The target is the HAD-IA family hydrolase from Pseudanabaena sp. UWO310; the binder is a 70-residue minibinder.

Target sequence: MIVTELSLIVSCVASSAPLEKIDQALRITNLSSFFGCNIFSSYIVQSWKPEPDLFLHAAKTMNYQPAECAVVEDSEVGLIAATRAGMKTYFFNPENLAPPINNVISFNNMKQLPSLLR

Starting binder, the first incumbent: NEELERQKEKSEELAKEIEKEAETSKEARKALMFLRAFLALTDMKKKGEKAKPPIILPISDEAVDFLIRR

Backbone model:
């Protein structure tokens, strides 16, 4: 089935924004159908970065262990949240700054992401 | 799939439209990051590749606000 081929990449959106705003942004960009119901808000979870709860909730809802998950982040609080969740943490670092915390994989161009996630 | 191709095309267009603004605006830069992350995910599909582990893409408040204003 064509839809099955498109869903080979399991992904979600996680944000500190209210769910309504996330939904609106995805509608405006025409990305709602790509992410489907895998949209997670700190306002629903009632916990914010650097606490890991948002990411842990996303993994649980999608039925994956944290260690199976990867997070792409560019913020210190987001990196802390992801590493505390026990997830593989990819630091988007276009300015090549020293990583603000340990245990992150730094990269400076989104075109590198596919090979990093292999 | 025709819908995914439209999503890729629109995301590429939006990314190009905001590239200049992203040089001086944090909100535009965060939106550009999100769009490019999406495009990178769509490029992961190759012949013979296995399903990838779950990928969590953060979209920041700044990116959300920027995209809504458009």
């Amino acid at each position: 089935m064509i839809v099955t081929e498109l869903s080979l990449i399991v992904s979600c959106v996680a944000s500190s924004a209210p769910l309504e705003k996330i939904d609106q942004a995805l509608r405006i960009t025409n990305l709602s159908s790509f992410f489907g119901c895998n949209i997670f808000s700190s306002y629903i979870v009632q916990s914010w970065k650097p606490e890991p709860d948002l990411f842990l909730h996303a993994a649980k809802t999608m039925n994956y262990q944290p260690a199976e998950c990867a997070v792409v982040e560019d913020s210190e609080v987001g990196l802390i949240a992801a590493t505390r969740a026990g997830m593989k943490t990819y630091f988007f670092n276009p300015e090549n700054l020293a990583p603000p915390i340990n245990n992150v994989i730094s990269f400076n161009n989104m075109k590198q992401l596919p090979s990093l996630l292999r | 799939n025709e819908e995914l191709e439209r999503q890729k095309e629109k995301s590429e267009e939006l990314a190009k439209e905001i590239e200049k603004e992203a040089e001086t605006s944090k909100e535009a830069r965060k939106a550009l990051m999100f769009l490019r992350a999406f495009l990178a995910l769509t490029d992961m599909k190759k012949k013979g590749e296995k399903a990838k582990p779950p990928i969590i893409l953060p979209i920041s408040d700044e990116a959300v606000d920027f995209l809504i204003r458009r």

Every structure and binding effect below is a model's prediction, not an experimental finding.

## Round 1: positions 4 and 55

Two changes go in together: L to V at position 4 and I to G at position 55. In the incumbent, L4 on helix 1 rests against the target's L6 and F34. I55, on the binder's strand, pairs backbone to backbone with V10 and C12 and lays its side chain on L117.

L to V at 4 with I to G at 55 — predicted call: much worse. The incumbent stays.

V4 keeps F34 but loses L6. G55 keeps the backbone pairing, yet has no side chain to cover L117. That lost nonpolar surface is a likely part of the cost, though the pair can't be separated here.

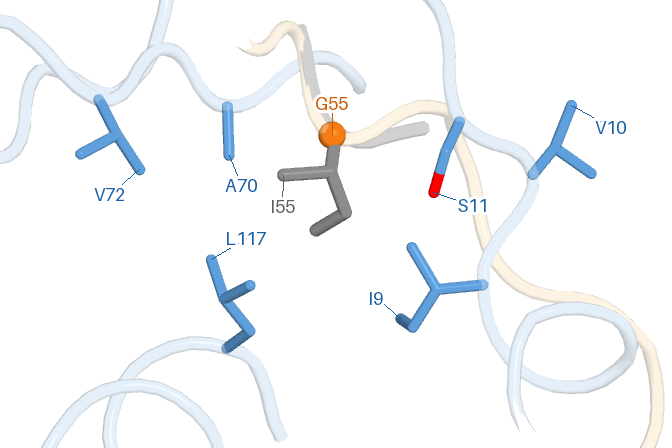
I to G at position 55, with the old side chain in gray, the new residue in orange and the target's I9, V10, S11, A70, V72 and L117 in blue. Throughout, dashed lines are the polar contacts of just the one model drawn; some don't hold up in repeat predictions, and the text doesn't count them.

## Round 2: positions 3 and 11

The changes are E to T at position 3 and S to R at position 11, both on helix 1. E3 hydrogen-bonds to the target's S33. S11 only grazes L31.

Under this pair, the interface with the target is predicted to become weaker. The incumbent stays.

T3 makes no lasting contact. R11 reaches the backbone of N30 and lies along N30 and L31, but the binder's Q7 loses its own contacts with N30. The arginine perhaps takes over a spot already served, so little is gained to offset the loss at E3.

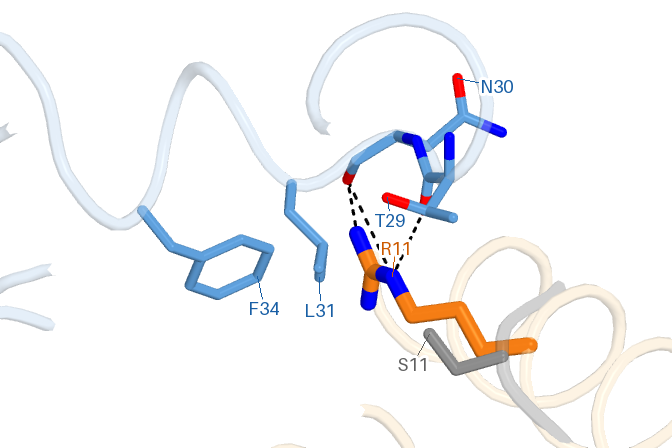
S to R at position 11, shown with the target's T29, N30, L31 and F34.

## Round 3: position 58

One change: P to T at position 58, at the end of the binder's strand. P58 sits against the target's V72 and E73.

As long as T58 is included, the binder is predicted to outbind the incumbent. T58 is carried forward, and this design becomes the new incumbent.

T58 touches F55 and E73, and its side chain hydrogen-bonds to the backbone of V72. A salt bridge between the binder's E49 and the target's R118 drops out, evidently at no net cost. The likely gain is a small polar group that proline lacks, placed at the edge of a strand.

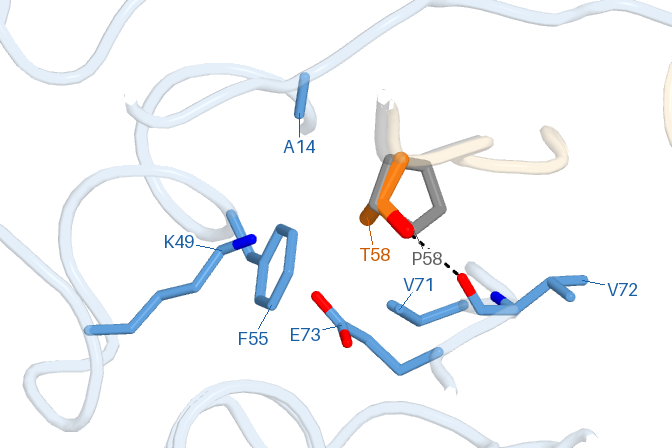
P to T at position 58, shown with the target's A14, K49, F55, V71, V72 and E73.

## Round 4: positions 43 and 51

The changes are D to E at position 43, on helix 2, and A to Q at position 51, in the loop before the strand. D43 comes only marginally near the target's P114, and A51 touches nothing consistently.

With both changes, the binder is expected to bind just as tightly. The incumbent stays.

E43 is as marginal as D43 was, and Q51 finds no partner either. Positions this far from the target probably have little to give or lose.

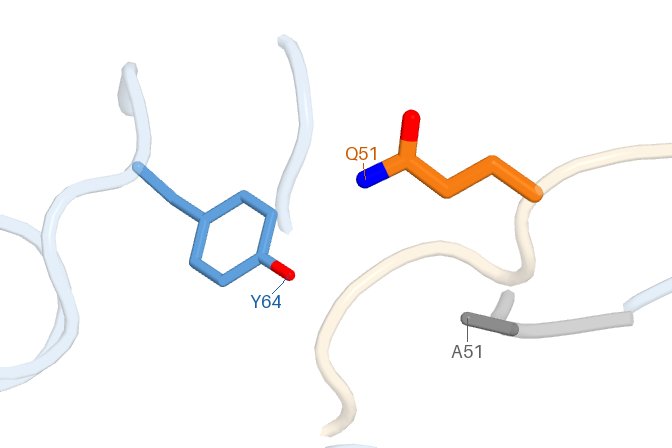
A to Q at position 51, with the old binder laid onto the new pose and the target's Y64 drawn.

## Round 5: position 56

One change: I to T at position 56, mid-strand. I56 is buried against the target's C12, F55, V71 and M87, while its backbone pairs with A70 and V72.

In the T56 variant, the binder's predicted hold on the target is weaker. The incumbent stays.

T56 keeps the backbone pairing and three of the four side-chain neighbors, but loses M87. The salt bridge from E49 to R118 returns, and the prediction still falls. Threonine is smaller and more polar than isoleucine, which likely suits this greasy pocket less well.

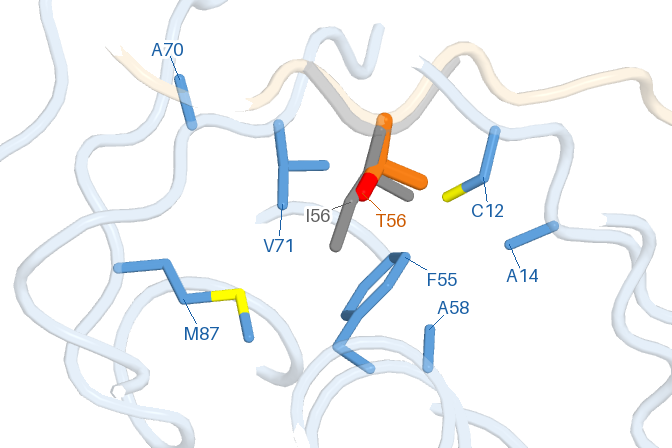
I to T at position 56, shown with the target's C12, A14, F55, A58, A70, V71 and M87.

## Round 6: position 55

One change: I to R at position 55, this time with nothing else altered. I55 pairs with the backbone of V10 and C12 and covers L117.

Predicted consequence of I to R at 55: severely weakened binding. The incumbent stays.

R55 keeps the strand pairing, still touches L117 and even adds a hydrogen bond to that residue's backbone. Meanwhile, helix 1 loses hydrogen bonds from E3 to S33 and from K10 to the backbone of I28. A long, charged side chain is probably a poor substitute for a compact nonpolar one here. The result also strengthens the suspicion that G55 did harm in round 1.

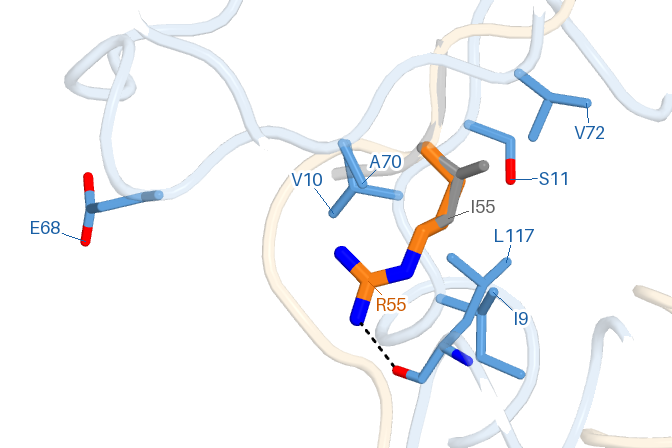
I to R at position 55, shown with the target's I9, V10, S11, E68, A70, V72 and L117.

## Round 7: positions 42 and 58

The changes are T to F at position 42, on helix 2, and T to A at position 58. T42 lies at the fringe of F34. T58 touches F55 and E73 and hydrogen-bonds through its side chain to the backbone of V72.

T to F at 42 with T to A at 58 — predicted call: worse. The incumbent stays.

F42 gains no lasting contact. A58 pairs with V72 through its backbone and keeps E73, but loses F55 and the side-chain hydrogen bond. Either change could be responsible; a large aromatic without a partner on the target is one candidate.

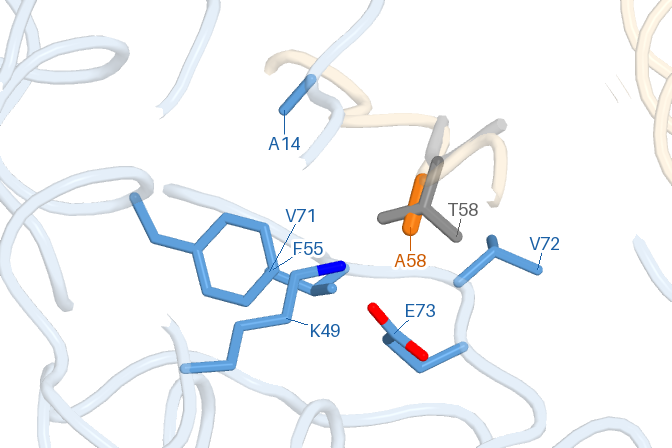
T to A at position 58, shown with the target's A14, K49, F55, V71, V72 and E73.

## Round 8: positions 45 and 58

T to A at position 58 returns, now beside K to L at position 45 on helix 2. K45 just brushes F34, and T58 has the contacts described in the last round.

Under this pair, the interface is predicted to become neither stronger nor weaker. The incumbent stays.

L45 settles against I9 and F34, while A58 again keeps its backbone bond to V72 and its contact with E73. The nonpolar contacts of L45 may offset a small loss at 58. Equally, A58 may cost little by itself, which would point to F42 in round 7.

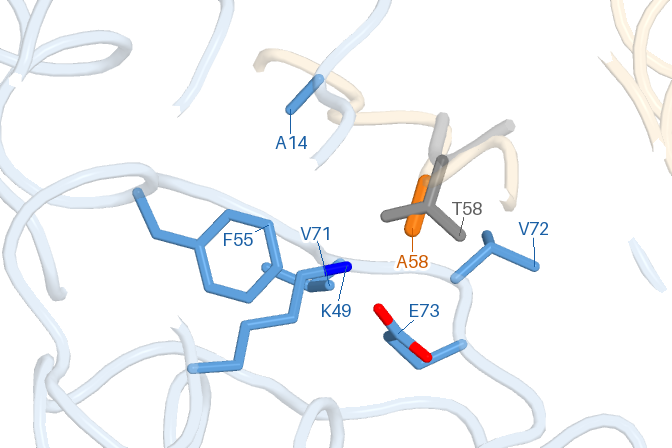
T to A at position 58, here alongside K to L at position 45, shown with the target's A14, K49, F55, V71, V72 and E73.

## Round 9: positions 33 and 61

The changes are M to F at position 33, on helix 2, and D to E at position 61, at the start of helix 3. M33 lies against E73, D74, F92 and M110. D61 touches A17 and hydrogen-bonds to its backbone.

As long as both are included, the binder is predicted to track the incumbent closely. The incumbent stays.

F33 keeps all of M33's neighbors and adds V72. E61 gives up the hydrogen bond to A17 but forms a salt bridge with K21. Both swaps preserve the general chemistry, large and nonpolar at 33 and acidic at 61, which may be why little changes.

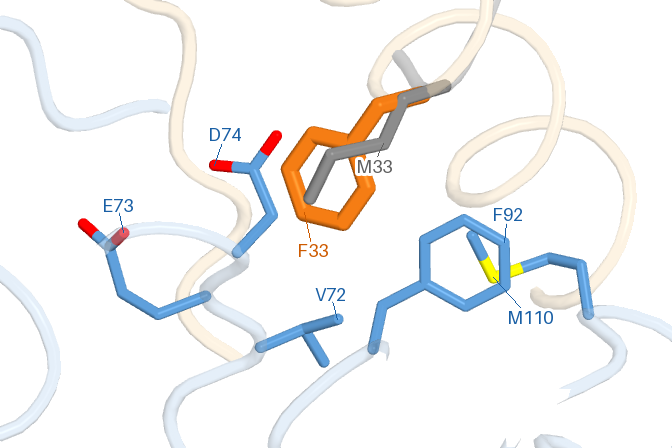
M to F at position 33, shown with the target's V72, E73, D74, F92 and M110.

## Round 10: positions 33 and 65

The changes are M to L at position 33 and D to E at position 65, on helix 3. M33 has the four neighbors just listed; D65 forms a salt bridge with K21.

With this pair, the binder is expected to bind less tightly. The incumbent stays.

L33 loses E73 but keeps D74, F92 and M110, and E65 keeps the salt bridge. Some helix 1 contacts, from E3 and K10, also disappear. Leucine's shorter reach may matter, but the contacts do not settle which change is to blame.

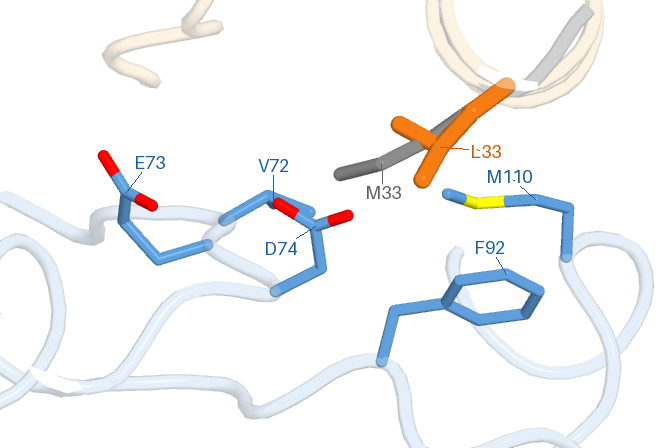
M to L at position 33, shown with the target's V72, E73, D74, F92 and M110.

## Round 11: positions 52 and 65

The changes are K to S at position 52, in the loop, and D to Q at position 65. K52 skims L117 and R118, and D65 holds its salt bridge with K21.

In this double variant, the binder's predicted hold on the target is unchanged. The incumbent stays.

S52 makes only a glancing approach to L8. Q65 stays near K21, but being uncharged it cannot keep the salt bridge, and D61 loses its hydrogen bond to A17. That ion pair therefore looks dispensable in the model, unless S52 hides a cost.

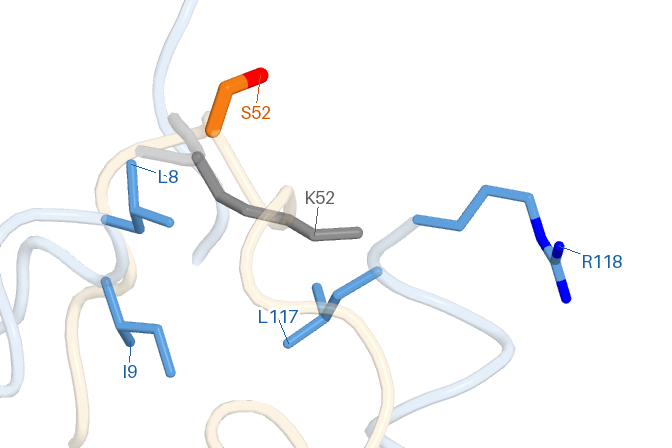
K to S at position 52, shown with the target's L8, I9, L117 and R118.

## Round 12: positions 40 and 61

The changes are A to W at position 40, on helix 2, and D to R at position 61. A40 fits against L113 and P114. D61 touches A17 and hydrogen-bonds to its backbone.

Predicted consequence of this pair: severely weakened binding. The incumbent stays.

W40 meets M110, K111 and P114 but loses L113. R61 touches A17 and P18 and hydrogen-bonds to Y43, yet it puts a positive charge close to the positive K21. That repulsion is a plausible cost, as is the tryptophan's bulk; the pair leaves their shares open.

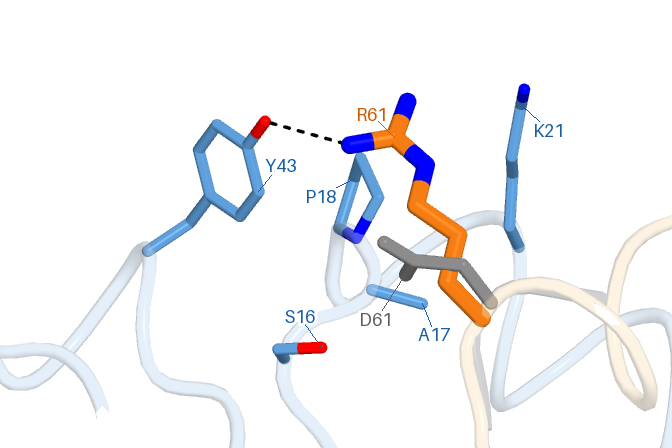
D to R at position 61, shown with the target's S16, A17, P18, K21 and Y43.

## Round 13: positions 38 and 54

The changes are F to G at position 38, on helix 2, and P to F at position 54, just before the strand. F38 lies on L31 and F34. P54 touches V10, M62, Y64 and C69, and its backbone bonds to A70.

F to G at 38 with P to F at 54 — predicted call: no difference. The incumbent stays.

G38 retains only a faint contact with L31. F54 keeps P54's neighbors and spreads onto S11, C12, A58 and A59, with an extra backbone bond to E68. The larger aromatic surface at 54 may balance what is lost at 38.

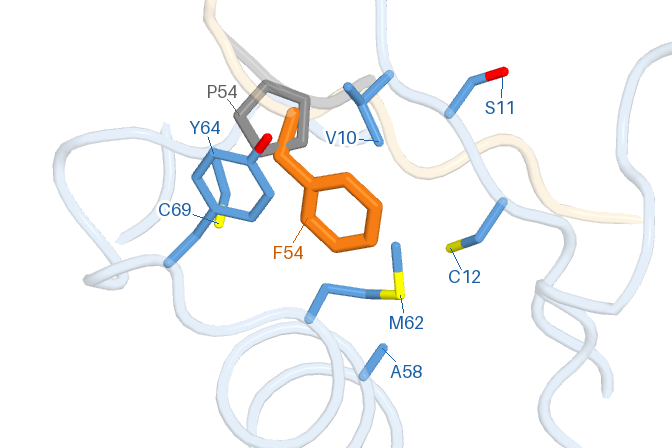
P to F at position 54, shown with the target's V10, S11, C12, A58, M62, Y64 and C69.

## Round 14: positions 38 and 50

The changes are F to Q at position 38 and K to I at position 50, in the loop. F38 covers L31 and F34, and K50 has no lasting contact.

Under this pair, the interface is predicted to become weaker. The incumbent stays.

Q38 hydrogen-bonds to T29 and touches L31 and F35, but F34 is lost. I50 reaches L8. A polar side chain is probably a poor match for the nonpolar surface facing 38, though I50 could share the blame.

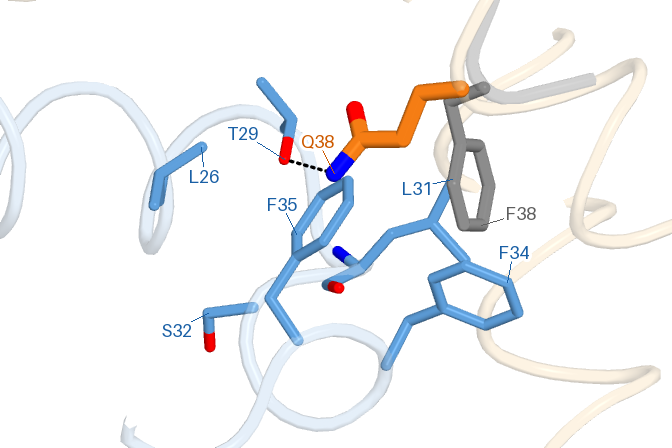
F to Q at position 38, shown with the target's L26, T29, L31, S32, F34 and F35.

## Round 15: positions 50 and 54

K to I at position 50 returns, now with P to V at position 54. K50 still lacks a partner; P54 has the contacts given in round 13.

As long as both are included, the binder is predicted to track the incumbent closely. The incumbent stays.

I50 again rests on L8. V54 keeps all of P54's side-chain neighbors and adds a backbone bond to E68. One nonpolar residue replacing another at 54 probably explains the small effect. I50 is tolerated here, which shifts suspicion for round 14 toward Q38.

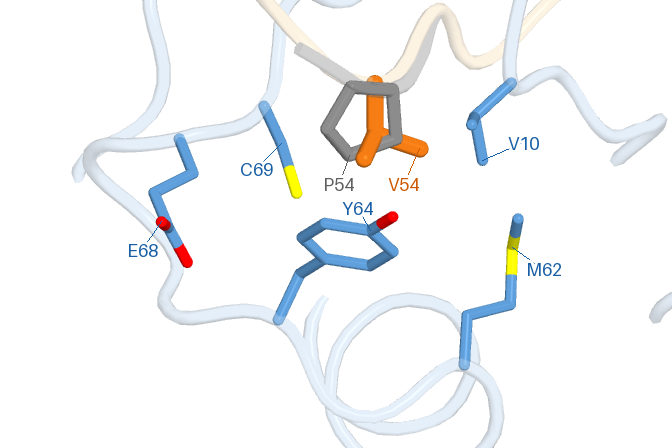
P to V at position 54, shown with the target's V10, M62, Y64, E68 and C69.

## Round 16: positions 42 and 52

The changes are T to V at position 42 and K to L at position 52. T42 sits at the edge of F34, and K52 skims L117 and R118.

With this pair, the binder is expected to bind more tightly. Both changes are carried forward, and this design becomes the new incumbent.

L52 settles on I9, L117 and R118, while V42 makes no lasting contact. Nearby, K45 now touches I9, and the backbone of E49 hydrogen-bonds to S7. A nonpolar side chain facing I9 and L117 is the likelier source of the gain, but V42 was never tested apart from it.

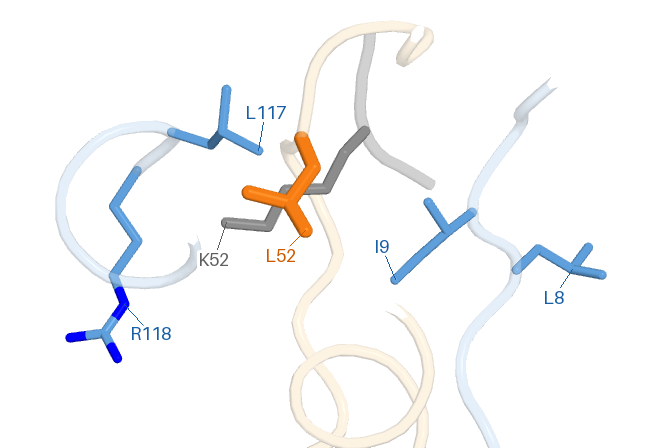
K to L at position 52, shown with the target's L8, I9, L117 and R118.

## Round 17: positions 33 and 50

The changes are M to F at position 33, seen before, and K to R at position 50. M33 touches E73, D74, F92 and M110; K50 touches nothing consistently.

In this double variant, the binder's predicted hold on the target is unchanged. The incumbent stays.

F33 again adds V72 to M33's neighbors, and R50 is as idle as K50. The surface around 33 seems to accept either large nonpolar side chain.

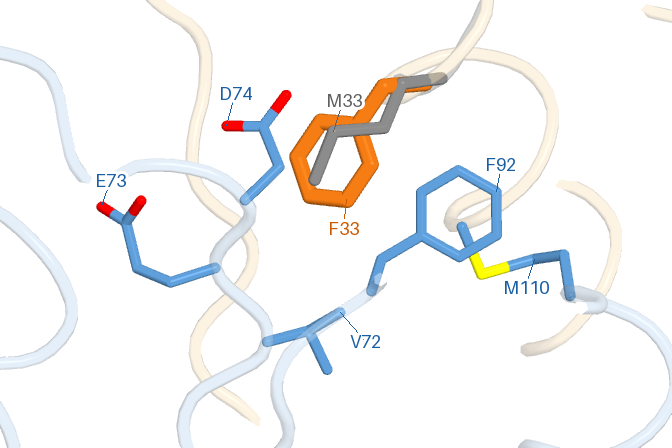
M to F at position 33, here alongside K to R at position 50, shown with the target's V72, E73, D74, F92 and M110.

## Round 18: positions 40 and 58

The changes are A to V at position 40 and T to W at position 58. A40 fits against L113 and P114. T58 touches F55 and E73 and bonds to the backbone of V72.

Predicted consequence of this pair: weakened binding. The incumbent stays.

V40 keeps its neighbors and adds M110. W58 spreads over A14, S15, S16, K49, L54, F55 and E73, but the hydrogen bond to V72 is gone, as is the one from E49's backbone to S7. More contact does not bring a better prediction; tryptophan may simply be too bulky at 58.

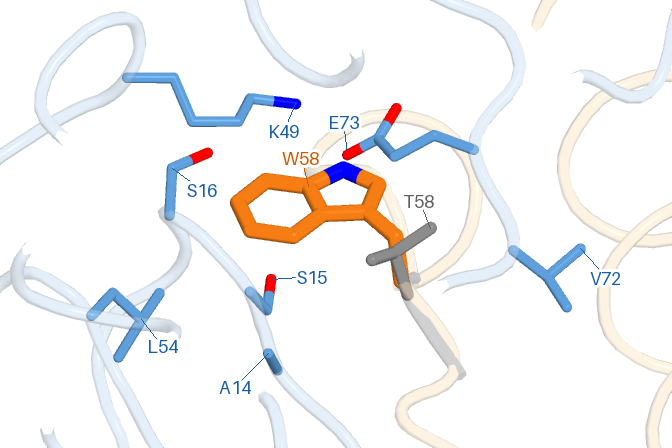
T to W at position 58, shown with the target's A14, S15, S16, K49, L54, V72 and E73.

## What this target wants

The best design overall is the one from round 16, carrying T58, V42 and L52. It is predicted to bind far more strongly than the starting binder.

Final binder: NEELERQKEKSEELAKEIEKEAETSKEARKALMFLRAFLALVDMKKKGEKALPPIILTISDEAVDFLIRR

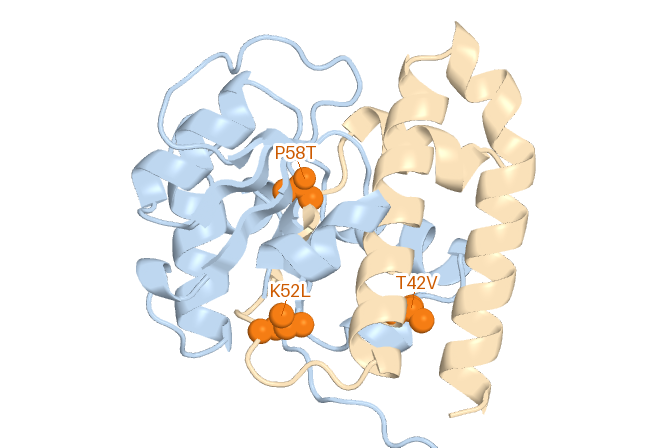
The whole final complex, with the target in pale blue, the binder in pale orange and the side chains that differ from the start as orange spheres.

The predictions favor a binder strand that pairs with the target's backbone and carries nonpolar side chains at 55 and 56. Isoleucine serves both: 55 covers L117, and 56 fills the pocket around C12, F55, V71 and M87. Arginine at 55 and threonine at 56 each lower the prediction alone, even with the strand pairing intact.

At 58, a small side chain that can hydrogen-bond to V72 is favored. Threonine beats proline directly; alanine may be nearly as good, and tryptophan is a risk. At 52, leucine against I9 and L117 looks helpful, with the doubt that it arrived alongside V42.

Position 33 accepts methionine or phenylalanine, with leucine doubtful. Position 54 accepts proline or valine, and probably phenylalanine. At 38, phenylalanine is the safer choice over glutamine. Position 40 is best left as alanine, since both larger residues appeared in losing pairs.

Near K21, acidic residues at 61 and 65 fit the charge. The exact salt bridge from 65 seems optional, but a positive charge at 61 is best avoided. Changes at 43, 50 and 51, which have little or no contact with the target, offer little to gain.